# Tuning a nanobody against an ArsR family regulator

The target is a bacterial ArsR family transcriptional regulator.

Target sequence: MESATATRMFEALSSPVRLAVFRRLVREGPEGMVASAIAEALDLPPTNLSFHLKNLSQAGLVSATQEGRFQRYRAHVEVMVELISYLAEDCCAGAFEQCIELPLPTAPGRRRSTTRPARPVTRPTR

Starting nanobody, numbered sequentially along the chain: QVQLQESGGGLVQPGGSLRLSCAASGSLFRLDIMGWYRQAPGKQRELVAAIASNDDAIYADSVKGRFTISRDNAKNTVYLQMNSLKPEDTAVYYCTANREDDDYEYWGQGTQVTVSS

The predicted pose of the binder on its target:
Amino acid sequence: MESATATRMFEALSSPVRLAVFRRLVREGPEGMVASAIAEALDLPPTNLSFHLKNLSQAGLVSATQEGRFQRYRAHVEVMVELISYLAEDCCAGAFEQCIELPLPTAPGRRRSTTRPARPVTRPTR
Amino acid sequence: QVQLQESGGGLVQPGGSLRLSCAASGSLFRLDIMGWYRQAPGKQRELVAAIASNDDAIYADSVKGRFTISRDNAKNTVYLQMNSLKPEDTAVYYCTANREDDDYEYWGQGTQVTVSS
């Protein structure tokens, strides 16, 4: 990832509204959300949301697909992971895991148990 | 209550320029996002440009590089400078605005822009 690309992503995320939109889409997962549902969930006027979604899309952080009259938005989670990796590369003179423990991502609710031979417990969280 | 008044529309030849203005009155509160939509006959209304109070702006891809949005926060006025106009820019242009901490969106009545030989 190049420095200019990372800078554009940070500029896009520097707004509390855009950060909330991005995090909401990350939580929604691969299915994403139609724009009207995002506006309702975050209590935003339609033009306000359109302004922020366009900004995020231009930074490469979200994508849109047209579903008839509606646009469905999804977070580019792989791009987010690349941005985090860019910040962390060469940390502690290359000894990243020896110097820093990253917190595990917190899903809504709690982690699934993996101690059973059976299926993982799928749980909506919080 | 907020009222939006557009002006500056009209007939212009291809390659020409127009400047749209939209003044907001009746607001005791600061406006957040102001913007312009357009609707051509038989088409859905589309966002053309929008601008935040800090002058951050976004544009539809079809107008980027040709149109410039700006605002005067003291006058609660938004402008759209339209250069290098094409026949496909022909539409009714609508001004929109919202107040801070309000989920209501205000709309003007529209101004006609016609790009024709």

Every structure and binding effect described here is predicted by computation, not measured.

## 1. What does D56Y do in CDR2?

The binder's D56 rests against the target's F51. This mutation replaces a small, negatively charged side chain with a large aromatic one.

Result: Predicted affinity falls sharply. The calculation cannot place the mutant on the target with confidence, so there are no new contacts to read. A ring beside a phenylalanine can look attractive, but tyrosine may need more room than this spot offers.

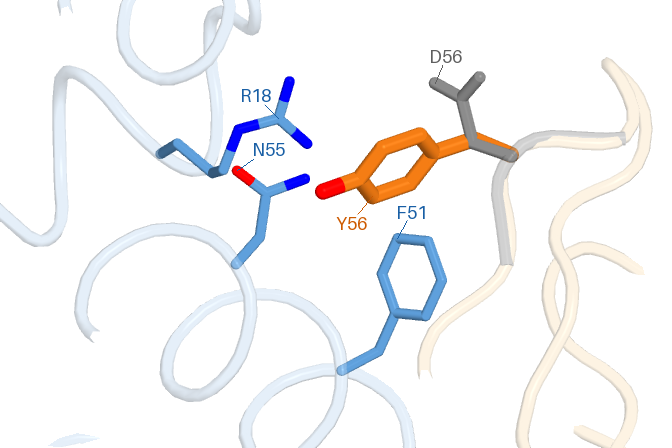
D56Y overlaid on the earlier design's pose near the target's R18, F51 and N55, with the old side chain gray, the new one orange and target residues blue. The close-ups each come from a single predicted structure, whose polar contacts are dashed; the text goes by what most predictions agree on, which may be fewer bonds.

## 2. How does A57I fare next door?

The binder's A57, also in CDR2, only grazes the target's F51. Isoleucine adds a branched, hydrophobic side chain.

Result: The mutation is strongly disfavored by the calculation, and no reliable binding arrangement emerges. Alanine's slight contact does little to explain this. One possibility is that this stretch of CDR2 needs an undemanding residue to hold its shape.

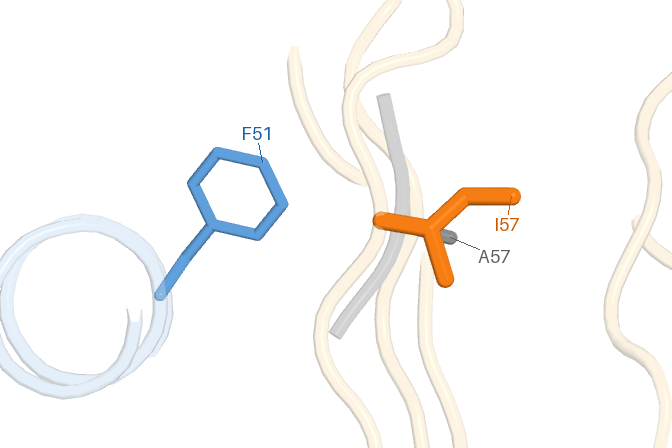
A57I overlaid on the earlier design's pose, with the target's F51.

## 3. What happens with I33H in CDR1?

The binder's I33 lies against the target's N48 and F51. Histidine offers a flat ring that can also form hydrogen bonds.

Result: Predicted binding is essentially unchanged, and the working design keeps I33. H33 touches the same residues and adds a hydrogen bond to N48, while the binder's D32 loses its own. The salt bridge to the target's K54 moves from the binder's D61 to D56. These and other shifts seem to cancel out.

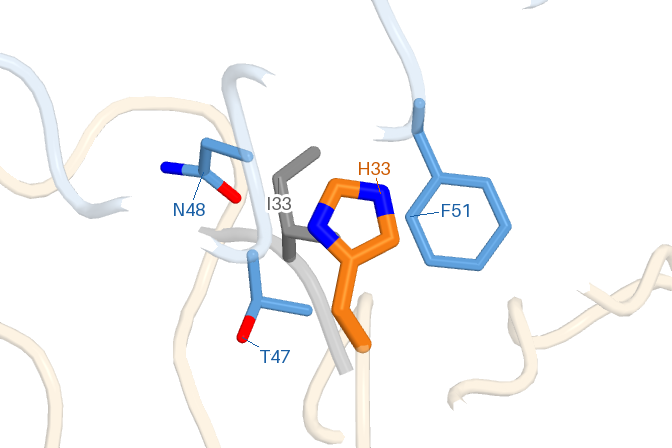
I33H with the target's T47, N48 and F51.

## 4. What about D56F?

Back in CDR2, the binder's D56 sits against the target's F51. Phenylalanine brings the ring of tyrosine without its hydroxyl.

Result: This is predicted to be very harmful, and the complex again lacks a dependable pose. With both aromatics faring badly, the hydroxyl is unlikely to be the problem. Their shared bulk, or the loss of aspartate's charge, is a more plausible cause.

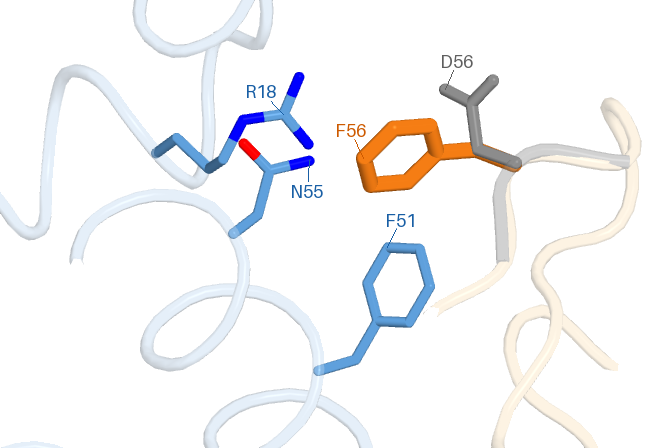
D56F overlaid on the earlier design's pose, with the target's R18, F51 and N55.

## 5. How does A52L affect the contact with the target's F51?

The binder's A52 presses its methyl group against that ring from CDR2. Leucine keeps the hydrophobic character but reaches farther.

Result: Predicted binding is greatly reduced, with no trustworthy placement of the nanobody. Since alanine already reaches the ring, leucine probably crowds it. Extra hydrophobic surface is only useful where there is space for it.

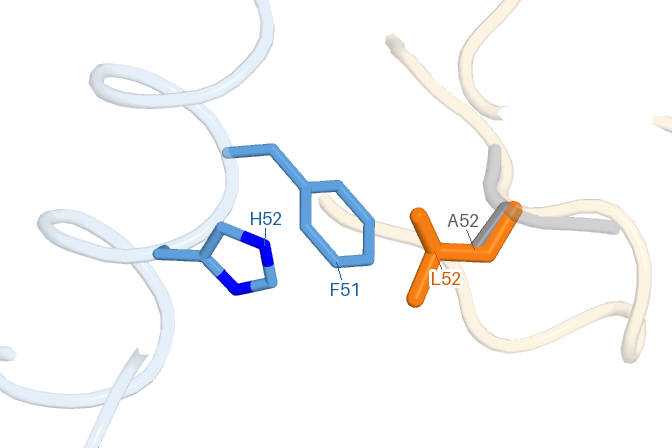
A52L overlaid on the earlier design's pose, with the target's F51 and H52.

## 6. What does A57P do to CDR2?

The binder's A57 makes only a glancing contact with the target's F51. Proline restricts the backbone and removes its amide hydrogen.

Result: The calculation disfavors proline, though less severely than isoleucine, and the pose is again uncertain. Both residues limit backbone geometry more than alanine does, which fits the idea that this position matters for the shape of CDR2.

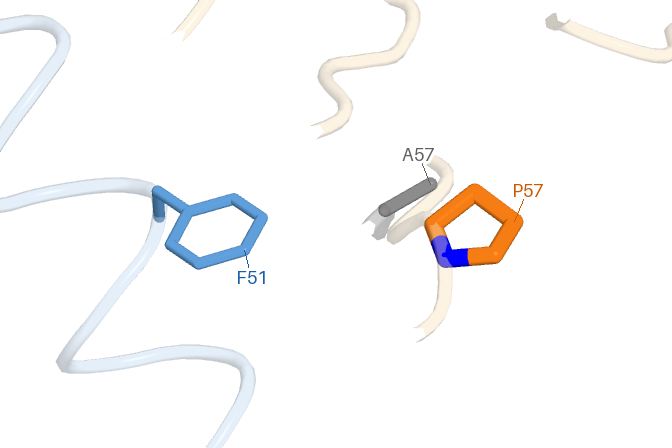
A57P with the target's F51.

## 7. What comes of I58V?

In CDR2, the binder's I58 contacts the target's F51 and K54. Valine is similarly branched and hydrophobic, but one carbon smaller.

Result: Predicted affinity rises, and I58V joins the working design. V58 keeps those contacts and also meets the target's N55 and Q58, suggesting that the smaller side chain lets CDR2 settle closer to the helix.

The change spreads. The backbone of the binder's Y59 gains a hydrogen bond to the target's Q58. At the target's T47, the binder's N98 gains a hydrogen bond and W107 makes contact, while Y37 loses its hydrogen bond. The binder's D32 also gives up its bond to the target's N48, and N98 moves off the target's P45.

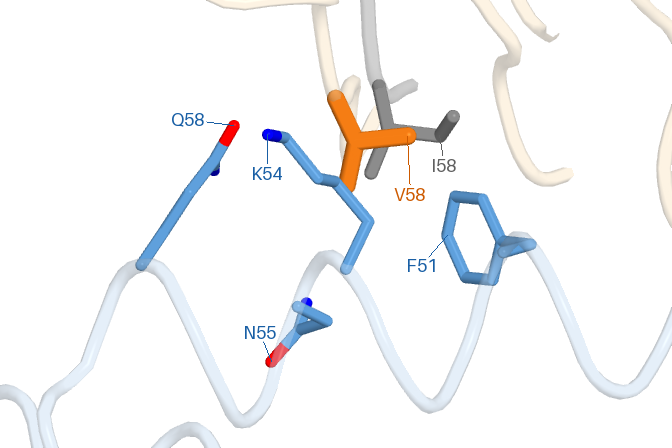
I58V with the target's F51, K54, N55 and Q58.

## 8. How does V58Y compare?

The binder's V58 now nestles among the target's F51, K54, N55 and Q58. Tyrosine puts a much larger group there.

Result: Predicted binding is reduced, so valine stays. Y58 touches F51, K54 and Q58 but not N55. The salt bridge from the binder's D61 to K54 disappears, as do the links from its N98 and W107 to the target's T47. Some other contacts return, but the ring seems to push the nanobody out of the fit valine allows.

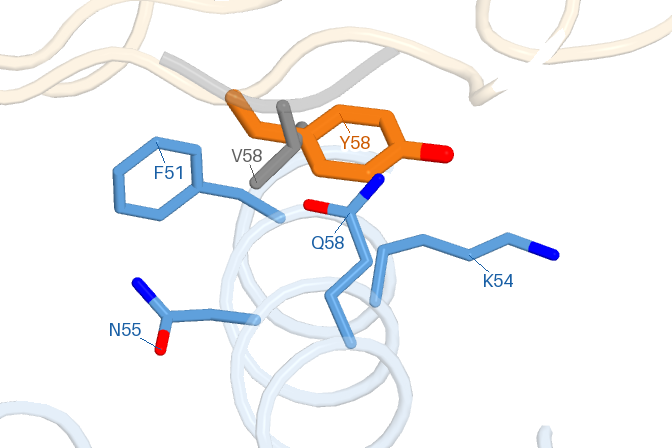
V58Y with the target's F51, K54, N55 and Q58.

## 9. What is the effect of Y59Q?

The binder's Y59, in CDR2, hydrogen-bonds to the target's Q58 through its backbone. Glutamine replaces the ring with a flexible polar chain.

Result: The mutation is predicted to be harmless but brings no gain, and Y59 is retained. Q59 only brushes the target's K54 and Q58, without the hydrogen bond. Apparently neither that bond nor the ring is decisive alone.

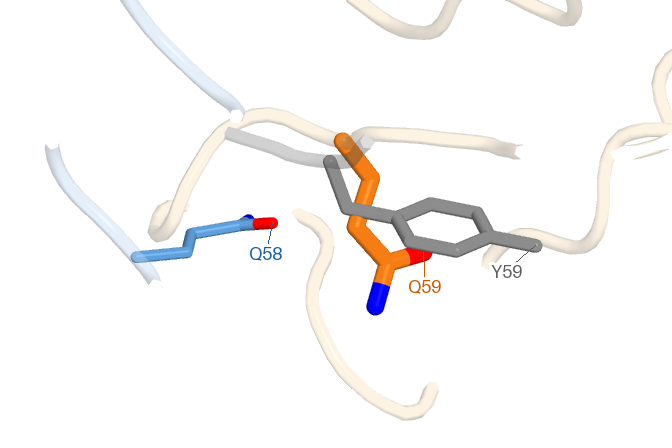
Y59Q with the target's Q58.

## 10. What happens with N98I in CDR3?

The binder's N98 hydrogen-bonds to the target's T47 and leans against its N48. Isoleucine is similar in size but nonpolar.

Result: Predicted affinity falls steeply, and the calculation finds no convincing pose. Isoleucine's side chain cannot form hydrogen bonds, so it probably leaves polar groups on the target without a partner. Its branching may also fit poorly.

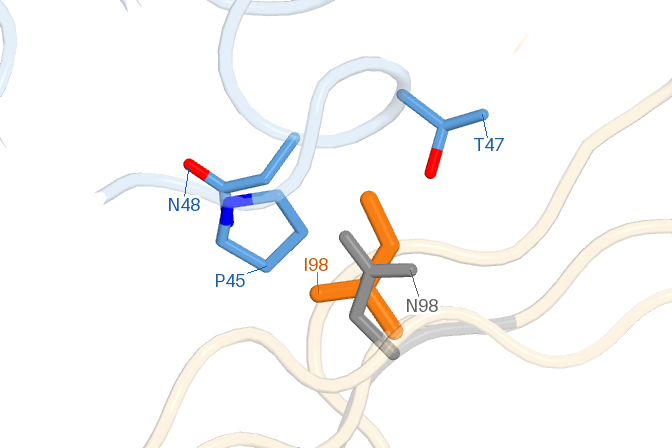
N98I overlaid on the earlier design's pose, with the target's P45, T47 and N48.

## 11. And N98S?

This mutation alters the same binder asparagine, which bonds to the target's T47 and touches its N48. Serine is polar but shorter.

Result: Serine is predicted to be harmful, though less so than isoleucine. S98 touches the target's P45 and loses the links to T47 and N48. Together, the variants suggest that this position needs both polarity and reach, which asparagine supplies.

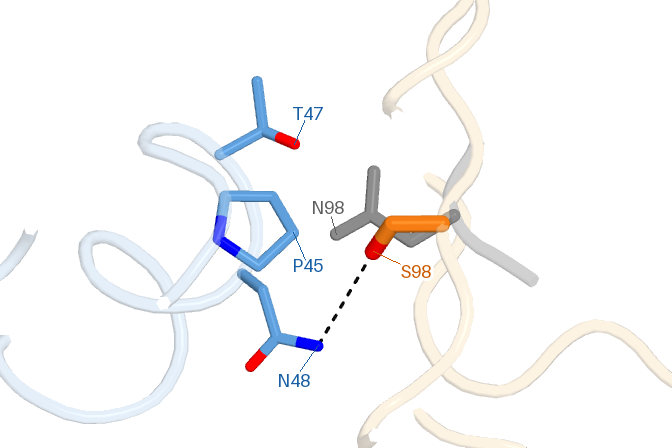
N98S with the target's P45, T47 and N48.

## 12. How does I51V fare?

The binder's I51, in CDR2, is just within reach of the target's F51. Valine trims it by one carbon.

Result: The calculation is indifferent, and the working design keeps I51. V51 makes the same marginal contact. The trim that helps at position 58 probably does little here because this side chain is hardly part of the interface.

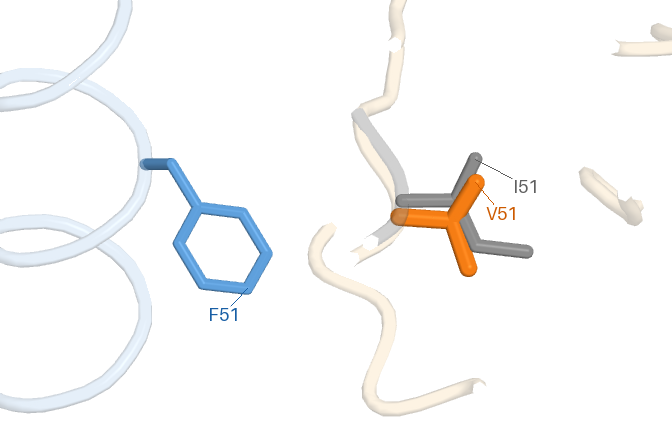
I51V with the target's F51.

## 13. What does V58E do beside the target's K54?

The binder's V58 contacts the target's F51, K54, N55 and Q58. Glutamate introduces a negative charge that could pair with the lysine.

Result: The mutation is heavily disfavored by the calculation, leaving no credible pose. Burying a charge beside F51 is probably costly, and K54 already has a partner in the binder's D61. Across isoleucine, valine, tyrosine and glutamate, the pattern points to a compact, nonpolar side chain.

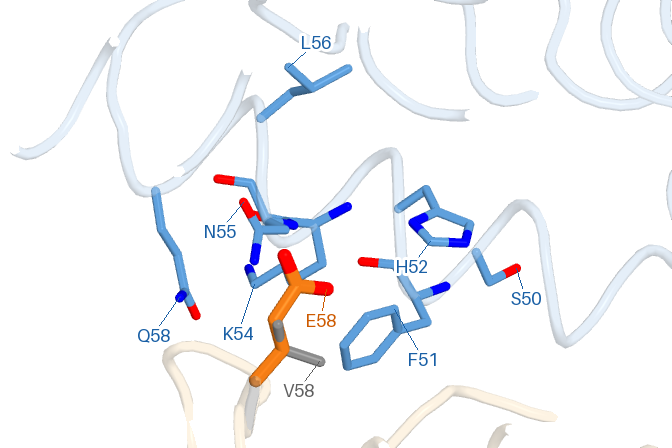
V58E overlaid on the earlier design's pose, with target residues including F51, K54, N55 and Q58.

## 14. What comes of E105D?

In CDR3, the binder's E105 lies along the target's P45, P46 and T47 and hydrogen-bonds to T47. Aspartate carries the same charge on a shorter chain.

Result: Predicted binding is improved, and E105D enters the working design alongside I58V. D105 no longer rests on P46, but it keeps P45 and hydrogen-bonds to both the side chain and the backbone of T47. Acidic groups pair well with exposed backbone amides near the start of a helix, which may be happening here.

The binder's D32 and N98 both gain hydrogen bonds to the target's N48, and N98 regains contact with P45. The binder's D103 is also no longer close to the like-charged D43 of the target. The shorter chain seems to seat the whole loop better.

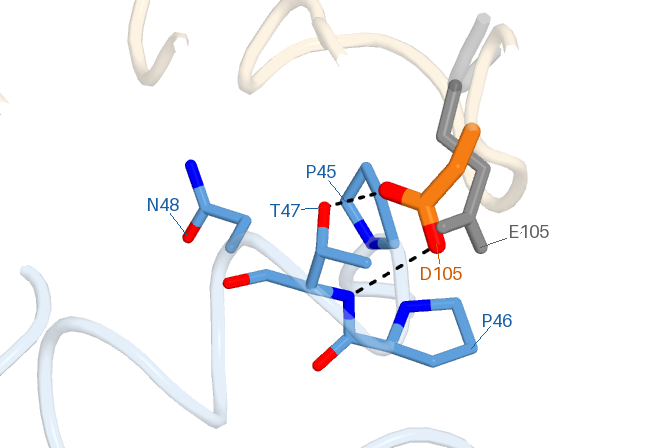
E105D with the target's P45, P46, T47 and N48.

## 15. What about Y59K?

The binder's Y59 meets the target's Q58 through a backbone hydrogen bond. Lysine makes the side chain long and positively charged.

Result: Predicted affinity holds steady, and the mutation is not kept. K59 preserves the backbone bond. With glutamine and lysine both tolerated, this side chain probably has little to do with the target.

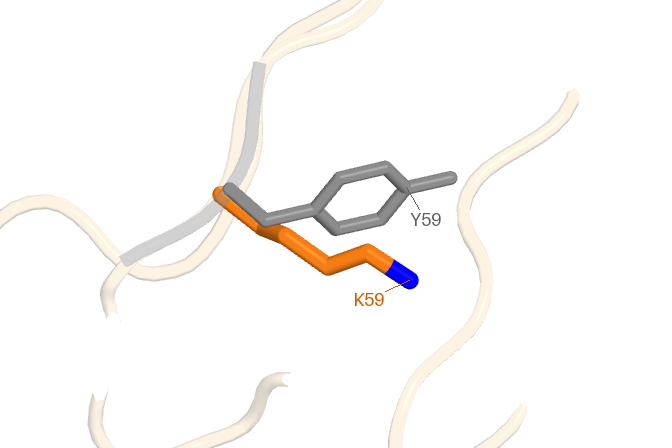
Y59K, with no target residue close enough to be drawn.

## 16. How does D103W affect CDR3?

The binder's D103 skims the target's D43, L44, P45 and P46. Tryptophan removes a negative charge and adds a broad ring system.

Result: Predicted affinity falls, so D103 remains. W103 makes only faint contact with D43 and P45, while the binder's V58 picks up contact with the target's Q58. These changes do not explain the loss, but the large ring finds no snug site.

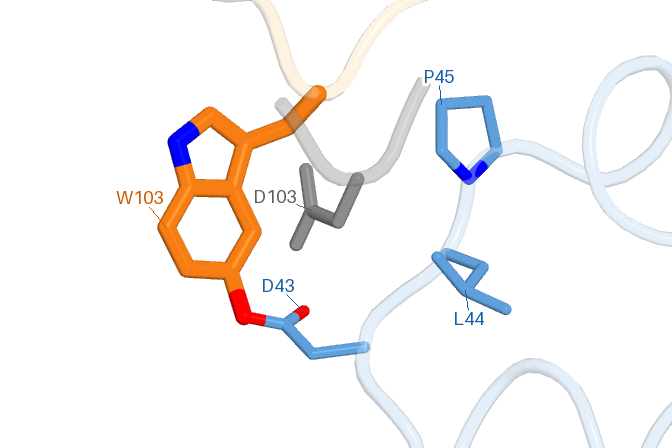
D103W with the target's D43, L44 and P45.

## 17. What does I51V do alongside E105D?

The binder's I51 still only brushes the target's F51. The valine swap is now made in a working design that carries D105.

Result: Once again the mutation is predicted to be harmless, with no benefit, and I51 stays. V51 keeps the faint contact. The binder's D32 loses its hydrogen bond to the target's N48, which suggests that this bond is dispensable.

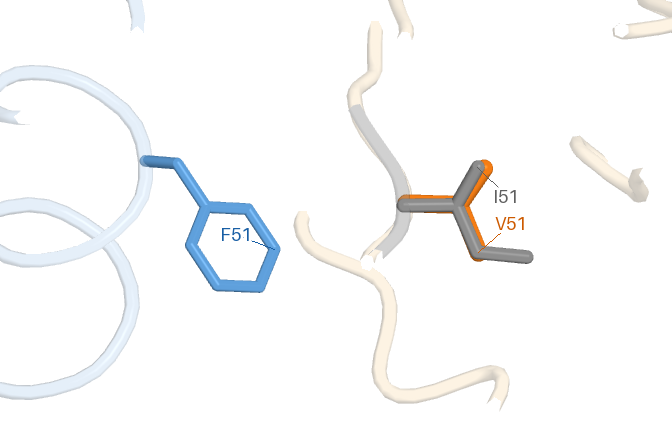
I51V with the target's F51.

## What this target wants from a binder

The best design carries I58V and E105D. Its predicted binding is greatly improved over the start, although the modelled interface is only moderately confident.

Final sequence: QVQLQESGGGLVQPGGSLRLSCAASGSLFRLDIMGWYRQAPGKQRELVAAIASNDDAVYADSVKGRFTISRDNAKNTVYLQMNSLKPEDTAVYYCTANREDDDYDYWGQGTQVTVSS

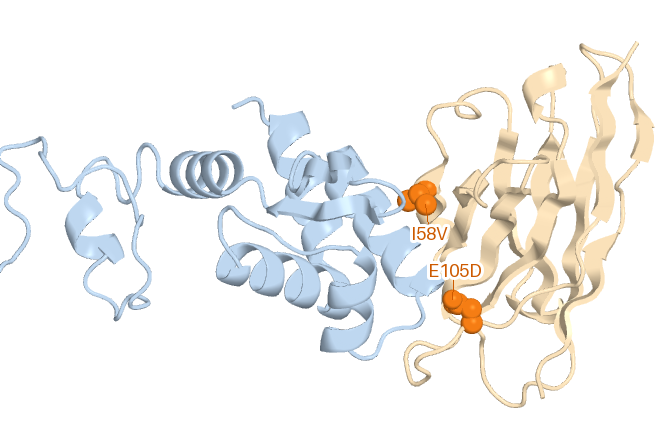
The final complex, with the target pale blue, the binder pale orange and the side chains that differ from the start as orange spheres.

Around the target's F51, the predictions favor compact, nonpolar side chains. The binder's I33, A50, A52 and V58 cover this ring, and valine is the best residue tried at position 58. Nearby, the target's K54 pairs with the binder's D61 and touches its L47.

At the target's T47 and N48, the predictions favor polar groups of the right length: asparagine at binder position 98 and aspartate at 105. The binder's Y37, T96 and W107 add contacts around T47. Binder positions 33, 51 and 59 tolerate the swaps tried without predicted gain.

The calculations argue against added bulk at binder positions 52, 56, 58 and 103, isoleucine or proline at 57, a negative charge at 58, and a nonpolar or shortened side chain at 98. On this surface, they favor close fit and well-placed hydrogen bonds over larger side chains.